# Design review: a nanobody against the YybR transcriptional regulator

The target is the putative HTH-type transcriptional regulator YybR from Pseudomonadota; the sequence may be one domain of it. The binder is a nanobody, numbered sequentially along the chain shown.

Target sequence: MTKPTQKRGTGCPVTFALDSFGDRWSLIIIRDIMVHGKKTYTAFLESDESIATNILINRLKQLETDGIVKKTRDPENRRSYTYTLTSKGRDLAPVLMEMIRWSGKYDTRPEAMKDAANAITQDPEDFERRLRETAP

Starting binder: QVKLQESGGGLVQPGESLTLSCAVSVRISSVLSLGWYRQAPGKQREMVASIYGIHILNYLDSVKGRFTVSRDNTKNTVKLQMNSLKPEDTAIYYCNAVILRGGRRYDYWGQGTQVTVSS

Here is the predicted structure of the unmutated complex.
Amino acid sequence: MTKPTQKRGTGCPVTFALDSFGDRWSLIIIRDIMVHGKKTYTAFLESDESIATNILINRLKQLETDGIVKKTRDPENRRSYTYTLTSKGRDLAPVLMEMIRWSGKYDTRPEAMKDAANAITQDPEDFERRLRETAP
Amino acid sequence: QVKLQESGGGLVQPGESLTLSCAVSVRISSVLSLGWYRQAPGKQREMVASIYGIHILNYLDSVKGRFTVSRDNTKNTVKLQMNSLKPEDTAIYYCNAVILRGGRRYDYWGQGTQVTVSS
Repeated sequence: MTKPTQKRGTGCPVTFALDSFGDRWSLIIIRDIMVHGKKTYTAFLESDESIATNILINRLKQLETDGIVKKTRDPENRRSYTYTLTSKGRDLAPVLMEMIRWSGKYDTRPEAMKDAANAITQDPEDFERRLRETAP
Repeated sequence: QVKLQESGGGLVQPGESLTLSCAVSVRISSVLSLGWYRQAPGKQREMVASIYGIHILNYLDSVKGRFTVSRDNTKNTVKLQMNSLKPEDTAIYYCNAVILRGGRRYDYWGQGTQVTVSS
């Protein structure tokens, strides 16, 4: 195990979380797995958020190193990999849900999507279950 | 170009059921959101039911428990099962697909199908 990957030795739980997924892309990758069922590097590149290839490669590697995703060879194509969430990764479902709630409250733009926030309000337990356990 | 075509509308009595179907010209597994909206005369278009991503469902409060939205990736369709229909459900129902490309949102709409529940 490498040294604790936190560059900050404060022990603050907010800092620990930010060191794991506090960049602009890590939680988008987690969302793409949980909500869109994406599993492959190529699928993540199709992100609607226009992630650059070098950033995607680095974030997938860091998420694997941090134990949030697991990289395995695709059984149908041994030259490619699939990425799935570990138990640690699936525990990010409530974190994603709270971000969605916050955005639903404050994003007043006409293009703001309210679908996910409304779904959480209707049945938060079902929403979390679908994020954690439903594979596409 | 993304094309959406609704079918299944009609005239029914209160308490009856209808199933709306929407054929989508692109793989529905690649869209951000699929849904059904409705517009009654003199009113604004409102969301009735939607699927965000592959499995996140959302319903207008007044239809929850009566309507069910689903998708069939094999037939490339999205459906709205409407049970226990009421006169206030009378509207034109539109199928909608949302696609994000290059950081931009594109909304596509069908032509609409009329649902009339006699009073």

Structures and outcomes alike are computed, not measured: each sequence change was judged by how a structure prediction model rated the resulting interface.

## The site

The starting binder leaned mostly on its second loop (CDR2). Its Tyr52 lay against target Val35, Met113 and Ala116, and its Ile56 against target Phe127. Around these greasy contacts the target was more polar: binder His55 met Arg130 and Thr134, Asn58 met Asn118 and Gln122, and Ser33 and Ser50 hydrogen-bonded to Asp115. From the third loop (CDR3), Leu100 rested on target Asp48 and Arg105 reached the backbone of Glu111. This design was the first reference.

## Tyr52Trp + Arg101Ser

Tyr52 sat against target Val35, Met113 and Ala116; Arg101 had no steady contact. Tyr52Trp + Arg101Ser and predicted binding to the target: upward. The pair became the new reference. Trp52 kept the old contacts and added target Arg31 and Ile100, while Ser101 still touched nothing. The larger aromatic surface probably helped.

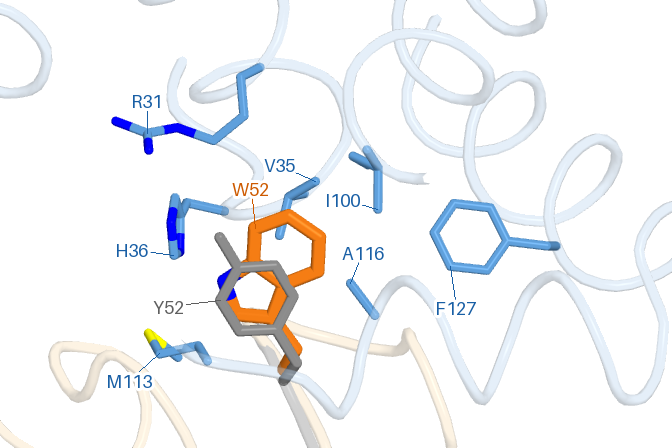
Close-up of Tyr52Trp, old side chain gray and new one orange, with target residues including Val35, Ile100 and Met113 in blue. Throughout, dashed lines are the polar contacts of just the one model drawn; the description keeps to bonds found in a majority of the models.

## Gly53Lys + Tyr59Ile

Gly53 grazed target Val35 and His36, and the backbone of Tyr59 hydrogen-bonded to target Gln122. The predicted effect of Gly53Lys + Tyr59Ile on target engagement was a large reduction relative to the reference, which stayed in place. The model could not place the binder reliably, so there were no new contacts to interpret. A long, charged lysine may not suit a spot held by glycine, but the step cannot separate the two swaps.

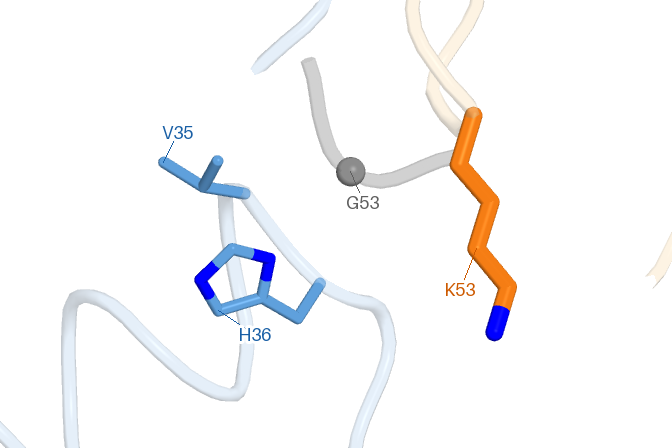
Close-up of Gly53Lys with target Val35 and His36.

## Ile54Leu + Tyr59Lys + Ser101Arg

Ile54 shared a backbone hydrogen bond with target Val35 and lay on His36. Tyr59 held Gln122 through its backbone, and Ser101 was idle. With Ile54Leu + Tyr59Lys + Ser101Arg present, the binder's hold on the target was predicted to loosen severely, and the reference stood. Leu54 kept both contacts, Arg101 found none, and Lys59 lost Gln122. Nearby, His55 lost its hydrogen bonds with Arg130. The loss at 59 may have contributed, though the swaps were not isolated.

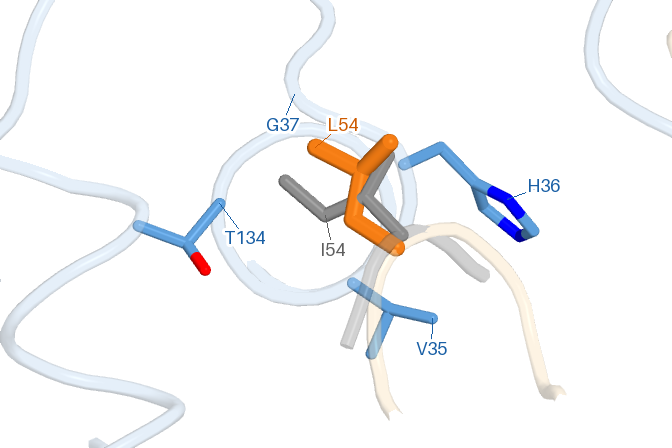
Close-up of Ile54Leu with target Val35, His36, Gly37 and Thr134.

## Ile54Ala + Leu100Thr

Here Ile54 had the same contacts with target Val35 and His36, and Leu100 rested on target Asp48. The short version for Ile54Ala + Leu100Thr: likely no change in predicted binding. The reference was kept. Ala54 preserved both contacts, and Thr100 added a hydrogen bond to Asp48, as a polar side chain beside an acid can. Ile56 lost its contact with target Leu131, which may have offset that gain.

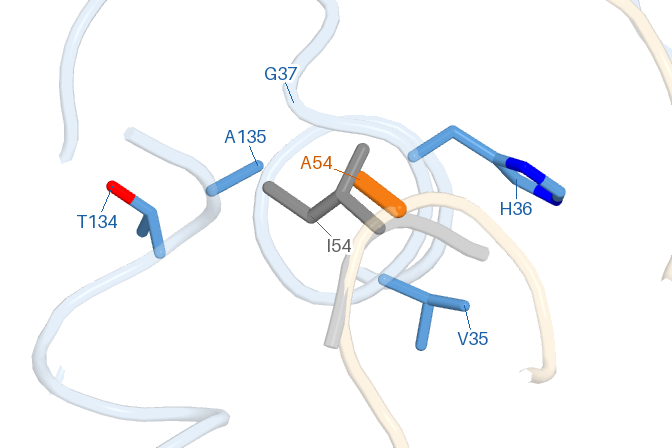
Close-up of Ile54Ala with target residues including Val35, His36 and Thr134.

## Leu32Val + Asn58Tyr

Leu32 only brushed target His36. Asn58 hydrogen-bonded to target Asp115 and Asn118 and also touched Ala119. On this prediction, Leu32Val + Asn58Tyr would make binding stronger, and the pair became the new reference. Val32 now met target Met113. Tyr58 gave up the hydrogen bonds but spread over Asp115, Asn118, Ala119 and Gln122. Its broader surface plausibly repaid the lost polar contacts, though Val32 may share the credit.

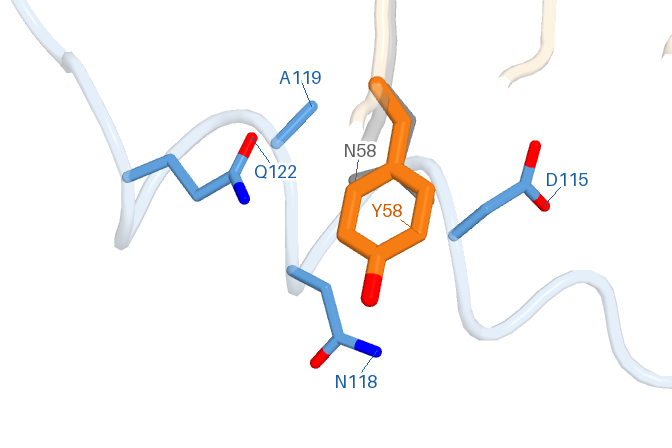
Close-up of Asn58Tyr with target Asp115, Asn118, Ala119 and Gln122.

## Val31Ala + Val32Pro

Val31 had no steady contact, and Val32 lay against target Met113. Introducing Val31Ala + Val32Pro was predicted to lower binding to the target by a large margin, so the reference did not change. Ala31 touched nothing, and Pro32 merely skimmed target His36 and Asp48. Farther off, His55 lost its hydrogen bonds with Arg130 and Ile56 lost Phe127. The small changes at 31 and 32 do not explain so large a drop.

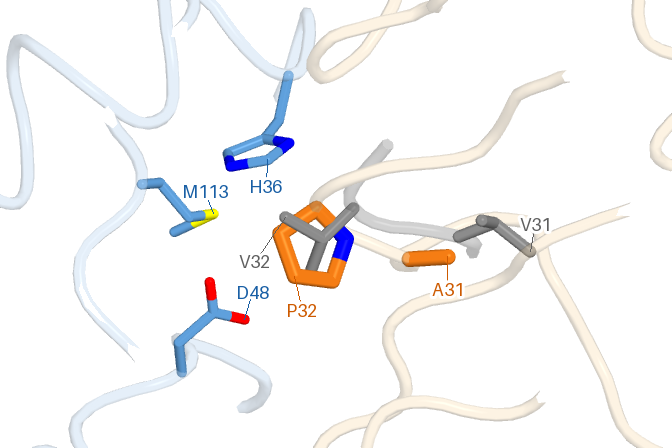
Close-up of Val31Ala and Val32Pro with target His36, Asp48 and Met113.

## Val32Pro + Trp52Tyr + Tyr58Arg

Val32 met target Met113; Trp52 covered Arg31, Val35, Ile100, Met113, Ala116 and Phe127; Tyr58 lay across Asp115, Asn118, Ala119 and Gln122. Val32Pro + Trp52Tyr + Tyr58Arg and predicted binding to the target: sharply downward. The reference held. The binder shifted on the target. Pro32 still met Met113, but Tyr52 kept only Val35, Ala116 and Phe127, and Arg58 had no steady contact. Lost aromatic coverage is a likely factor, with no single swap to blame.

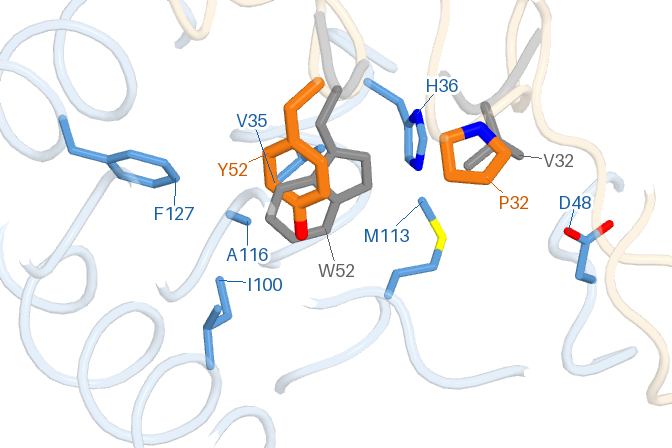
Close-up of Trp52Tyr and Val32Pro with target residues including Val35, Ile100, Met113 and Phe127.

## Tyr58Ala + Tyr59Trp

Tyr58 covered the same four target residues as before, and the backbone of Tyr59 held Gln122. The predicted effect of Tyr58Ala + Tyr59Trp on target engagement was far below the reference, which was retained. Neither new residue kept a steady contact. Alanine was probably too small to replace the tyrosine at 58; the separate cost of Trp59 is unknown.

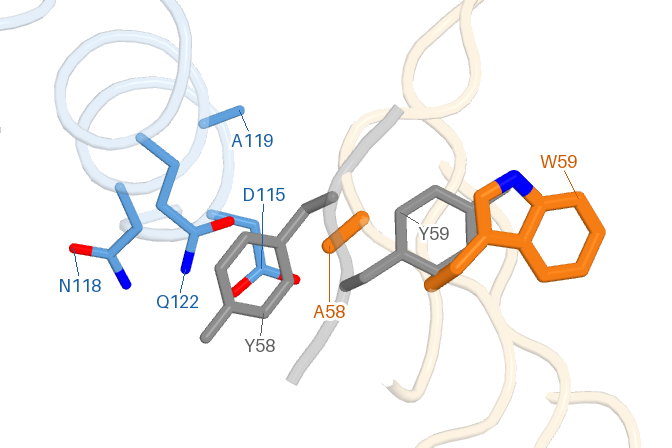
Close-up of Tyr58Ala and Tyr59Trp with target Asp115, Asn118, Ala119 and Gln122.

## Trp52Ser + Gly53Ala + His55Trp

Trp52 spanned the greasy patch from target Val35 to Phe127, Gly53 grazed Val35 and His36, and His55 hydrogen-bonded with Arg130. With Trp52Ser + Gly53Ala + His55Trp present, the binder's hold on the target was predicted to loosen drastically. The reference was unchanged. No dependable placement emerged, so the new contacts cannot be read. Small, polar Ser52 is a poor match for a greasy patch, but all three swaps may have contributed.

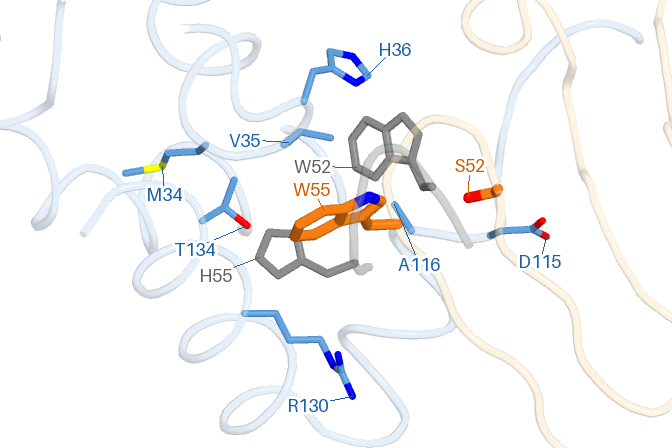
Close-up of Trp52Ser and His55Trp with target residues including Val35, Ala116, Arg130 and Thr134.

## Val32Pro + His55Gln + Tyr58Leu

Val32 touched target Met113, His55 hydrogen-bonded with Arg130, and Tyr58 covered Asp115, Asn118, Ala119 and Gln122. The short version for Val32Pro + His55Gln + Tyr58Leu: likely better predicted binding. The trio became the new reference. Pro32 only skimmed His36 and Asp48, so proline here was not ruinous in itself. Gln55 kept its backbone bond to Arg130 and gained a hydrogen bond to Thr134; Leu58 met Asp115 and Ala116. Gln55's polar side chain may suit Thr134, but the gain belongs to the group.

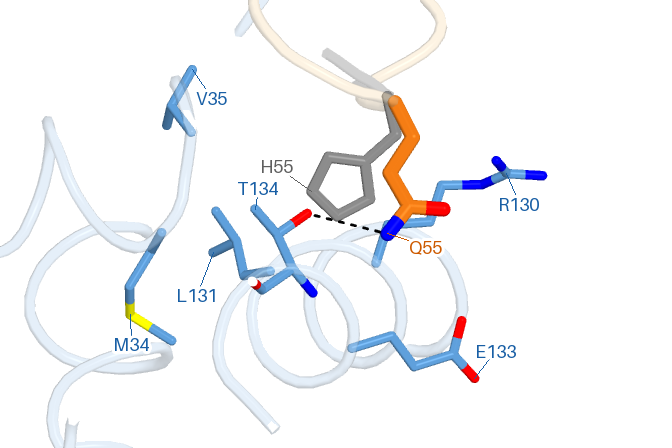
Close-up of His55Gln with target residues including Arg130, Glu133 and Thr134.

## Gln55Phe + Leu57Glu

Gln55 bonded to target Arg130 and Thr134, and Leu57 lay against Arg130. On this prediction, Gln55Phe + Leu57Glu would make binding much weaker, and the reference stayed. Glu57 formed a salt bridge with Arg130, and Phe55 reached Arg130 and Ala135 but lost the Thr134 hydrogen bond, which its nonpolar side chain cannot make. That loss may have mattered; the new salt bridge evidently did not rescue the design.

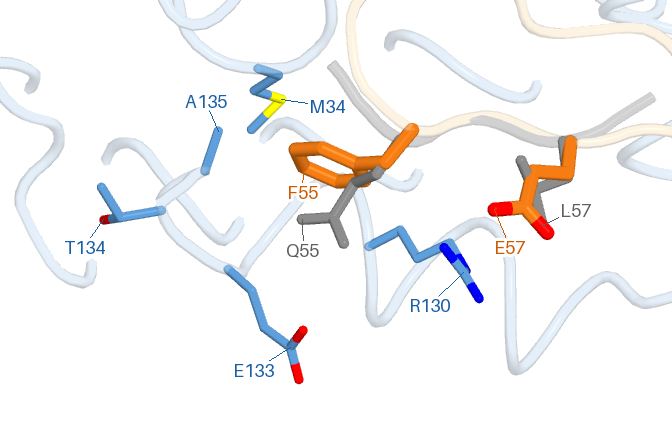
Close-up of Gln55Phe and Leu57Glu with target residues including Arg130, Thr134 and Ala135.

## Gln55Arg + Leu100Ile + Gly103Ile

Gln55 held target Arg130 and Thr134, Leu100 rested on Asp48, and Gly103 grazed Asp48. Introducing Gln55Arg + Leu100Ile + Gly103Ile was predicted to leave binding to the target intact, about level with the reference, which was not replaced. Arg55 kept both hydrogen bonds, Ile100 stayed on Asp48, and Ile103 had no steady contact. A long, polar side chain at 55 apparently did the same job as glutamine.

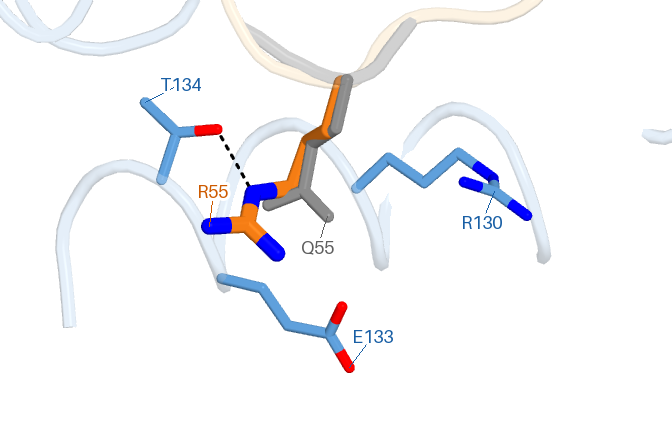
Close-up of Gln55Arg with target Arg130, Glu133 and Thr134.

## Leu57Met + Leu100Asn

Leu57 lay on target Arg130 and Leu100 on Asp48. Leu57Met + Leu100Asn and predicted binding to the target: no clear direction. The reference remained. Met57 made only glancing contact with Ala119, Gln122 and Arg130, while Asn100 added a hydrogen bond to Asp48. Small gains and losses elsewhere probably balanced out.

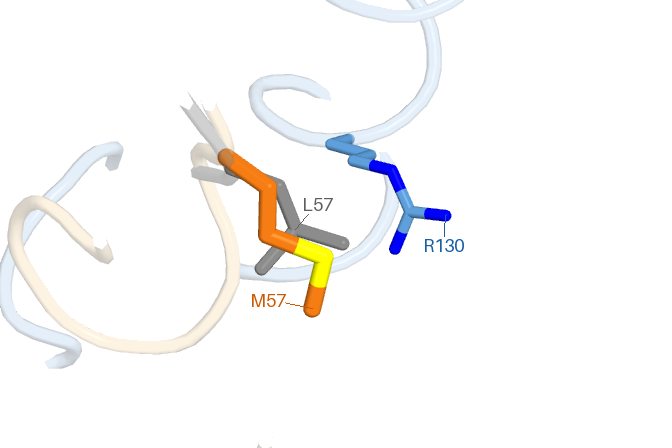
Close-up of Leu57Met with target Arg130.

## Pro32Tyr + Gln55Gly

Pro32 skimmed target His36 and Asp48; Gln55 bonded to Arg130 and Thr134. The predicted effect of Pro32Tyr + Gln55Gly on target engagement was a steep reduction relative to the reference, which stood. Tyr32 gained His36 and Met113, but Gly55 lost both hydrogen bonds. With no side chain to reach Thr134, glycine is a likely contributor, although Tyr32 was not tested alone.

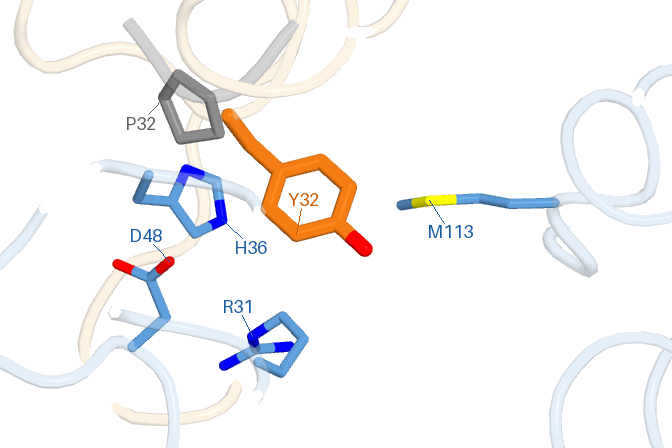
Close-up of Pro32Tyr with target Arg31, His36, Asp48 and Met113.

## Trp52Phe + Gln55Ser

Trp52 covered target Val35, Ile100, Met113 and Ala116, and Gln55 held Arg130 and Thr134. With Trp52Phe + Gln55Ser present, the binder's hold on the target was predicted to loosen, and the reference was kept. The binder shifted. Ser55 retained both hydrogen bonds, but Phe52 lost Ile100. The smaller ring may have covered too little, though the shift blurs the comparison.

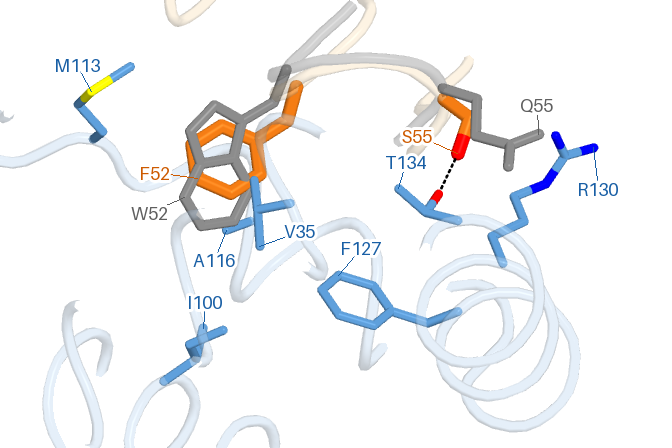
Close-up of Trp52Phe and Gln55Ser with target residues including Ile100, Met113, Arg130 and Thr134.

## Ile56Thr + Leu58Ser

Ile56 touched target Phe127, Arg130 and Leu131; Leu58 touched Asp115 and Ala116. The short version for Ile56Thr + Leu58Ser: likely worse predicted binding. The reference did not move. Thr56 kept only Phe127. Ser58 hydrogen-bonded to the backbone of Asp115 but lost Ala116. Two greasy side chains had become smaller and more polar, which probably cost more than the new bond returned.

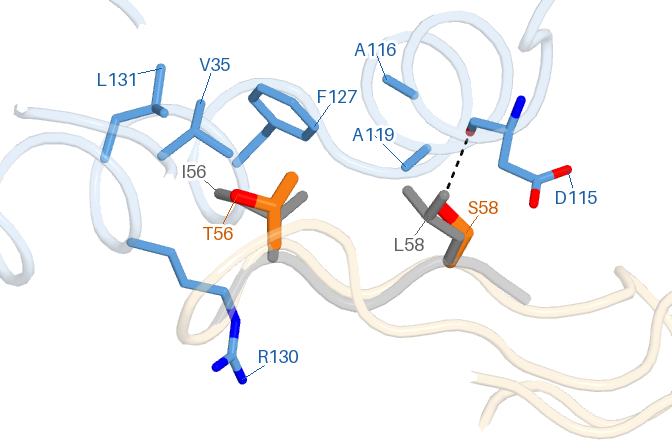
Close-up of Leu58Ser and Ile56Thr with target residues including Asp115, Ala116, Phe127 and Leu131.

## Leu57Phe + Arg105Glu

Leu57 lay on target Arg130, and Arg105 met Glu111, hydrogen-bonding to its backbone. On this prediction, Leu57Phe + Arg105Glu would make binding far weaker, so the reference was retained. The binder shifted, Phe57 lost steady contact, and Glu105 formed a salt bridge with target Arg31 instead. Placing a negative charge near Glu111 probably disfavored the old arrangement, though Phe57 may also have contributed.

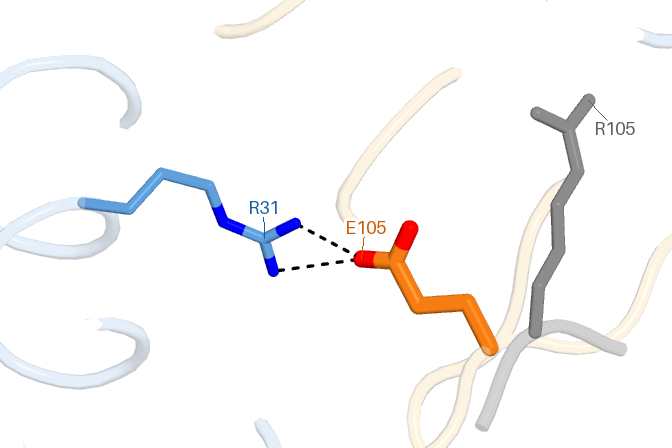
Close-up of Arg105Glu with target Arg31, the old binder laid onto the new pose.

## The final design

The overall best was the reference set by Val32Pro + His55Gln + Tyr58Leu, which also carried Trp52 and Ser101. It was predicted to bind far better than the starting design.

Final binder: QVKLQESGGGLVQPGESLTLSCAVSVRISSVPSLGWYRQAPGKQREMVASIWGIQILLYLDSVKGRFTVSRDNTKNTVKLQMNSLKPEDTAIYYCNAVILSGGRRYDYWGQGTQVTVSS

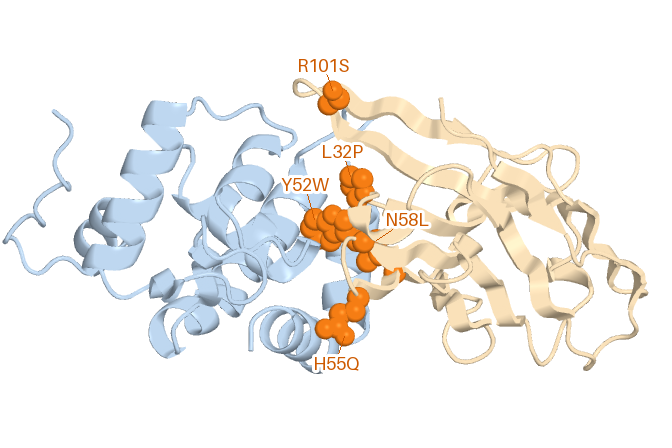
The whole final complex, target pale blue and binder pale orange, with side chains that differ from the start as orange spheres.

## What this target wants from a binder

The predictions favor a broad aromatic side chain at binder position 52, against target Val35, Ile100, Met113 and Ala116. Trp was the best seen; Tyr, Phe and Ser each appeared in weaker designs, always with other swaps. Position 56 favors a greasy residue such as Ile against Phe127 and Leu131. Position 58 favors Leu or Tyr near Asp115; Ala, Arg and Ser all came with losses.

At 55, a long polar side chain that reaches Thr134 looks best: Gln and Arg were about equal, while Gly, Phe and Trp accompanied large drops. Ser kept the bonds but came with a weaker design.

Keeping Tyr59 and Gly53 is prudent, since every design that changed either fell far, though never through that swap alone. Arg105 is worth keeping near Glu111, and an acid there is best avoided. Position 57 accepted Met, but Glu and Phe came with large losses.

Position 100 is forgiving: Leu, Ile, Thr and Asn all rested on Asp48 with little predicted difference. Ala54 was also tolerated. Position 32 is less clear, since Pro appeared in both strong and weak designs. Above all, a new salt bridge or hydrogen bond should not be bought by giving up the greasy contacts at the center.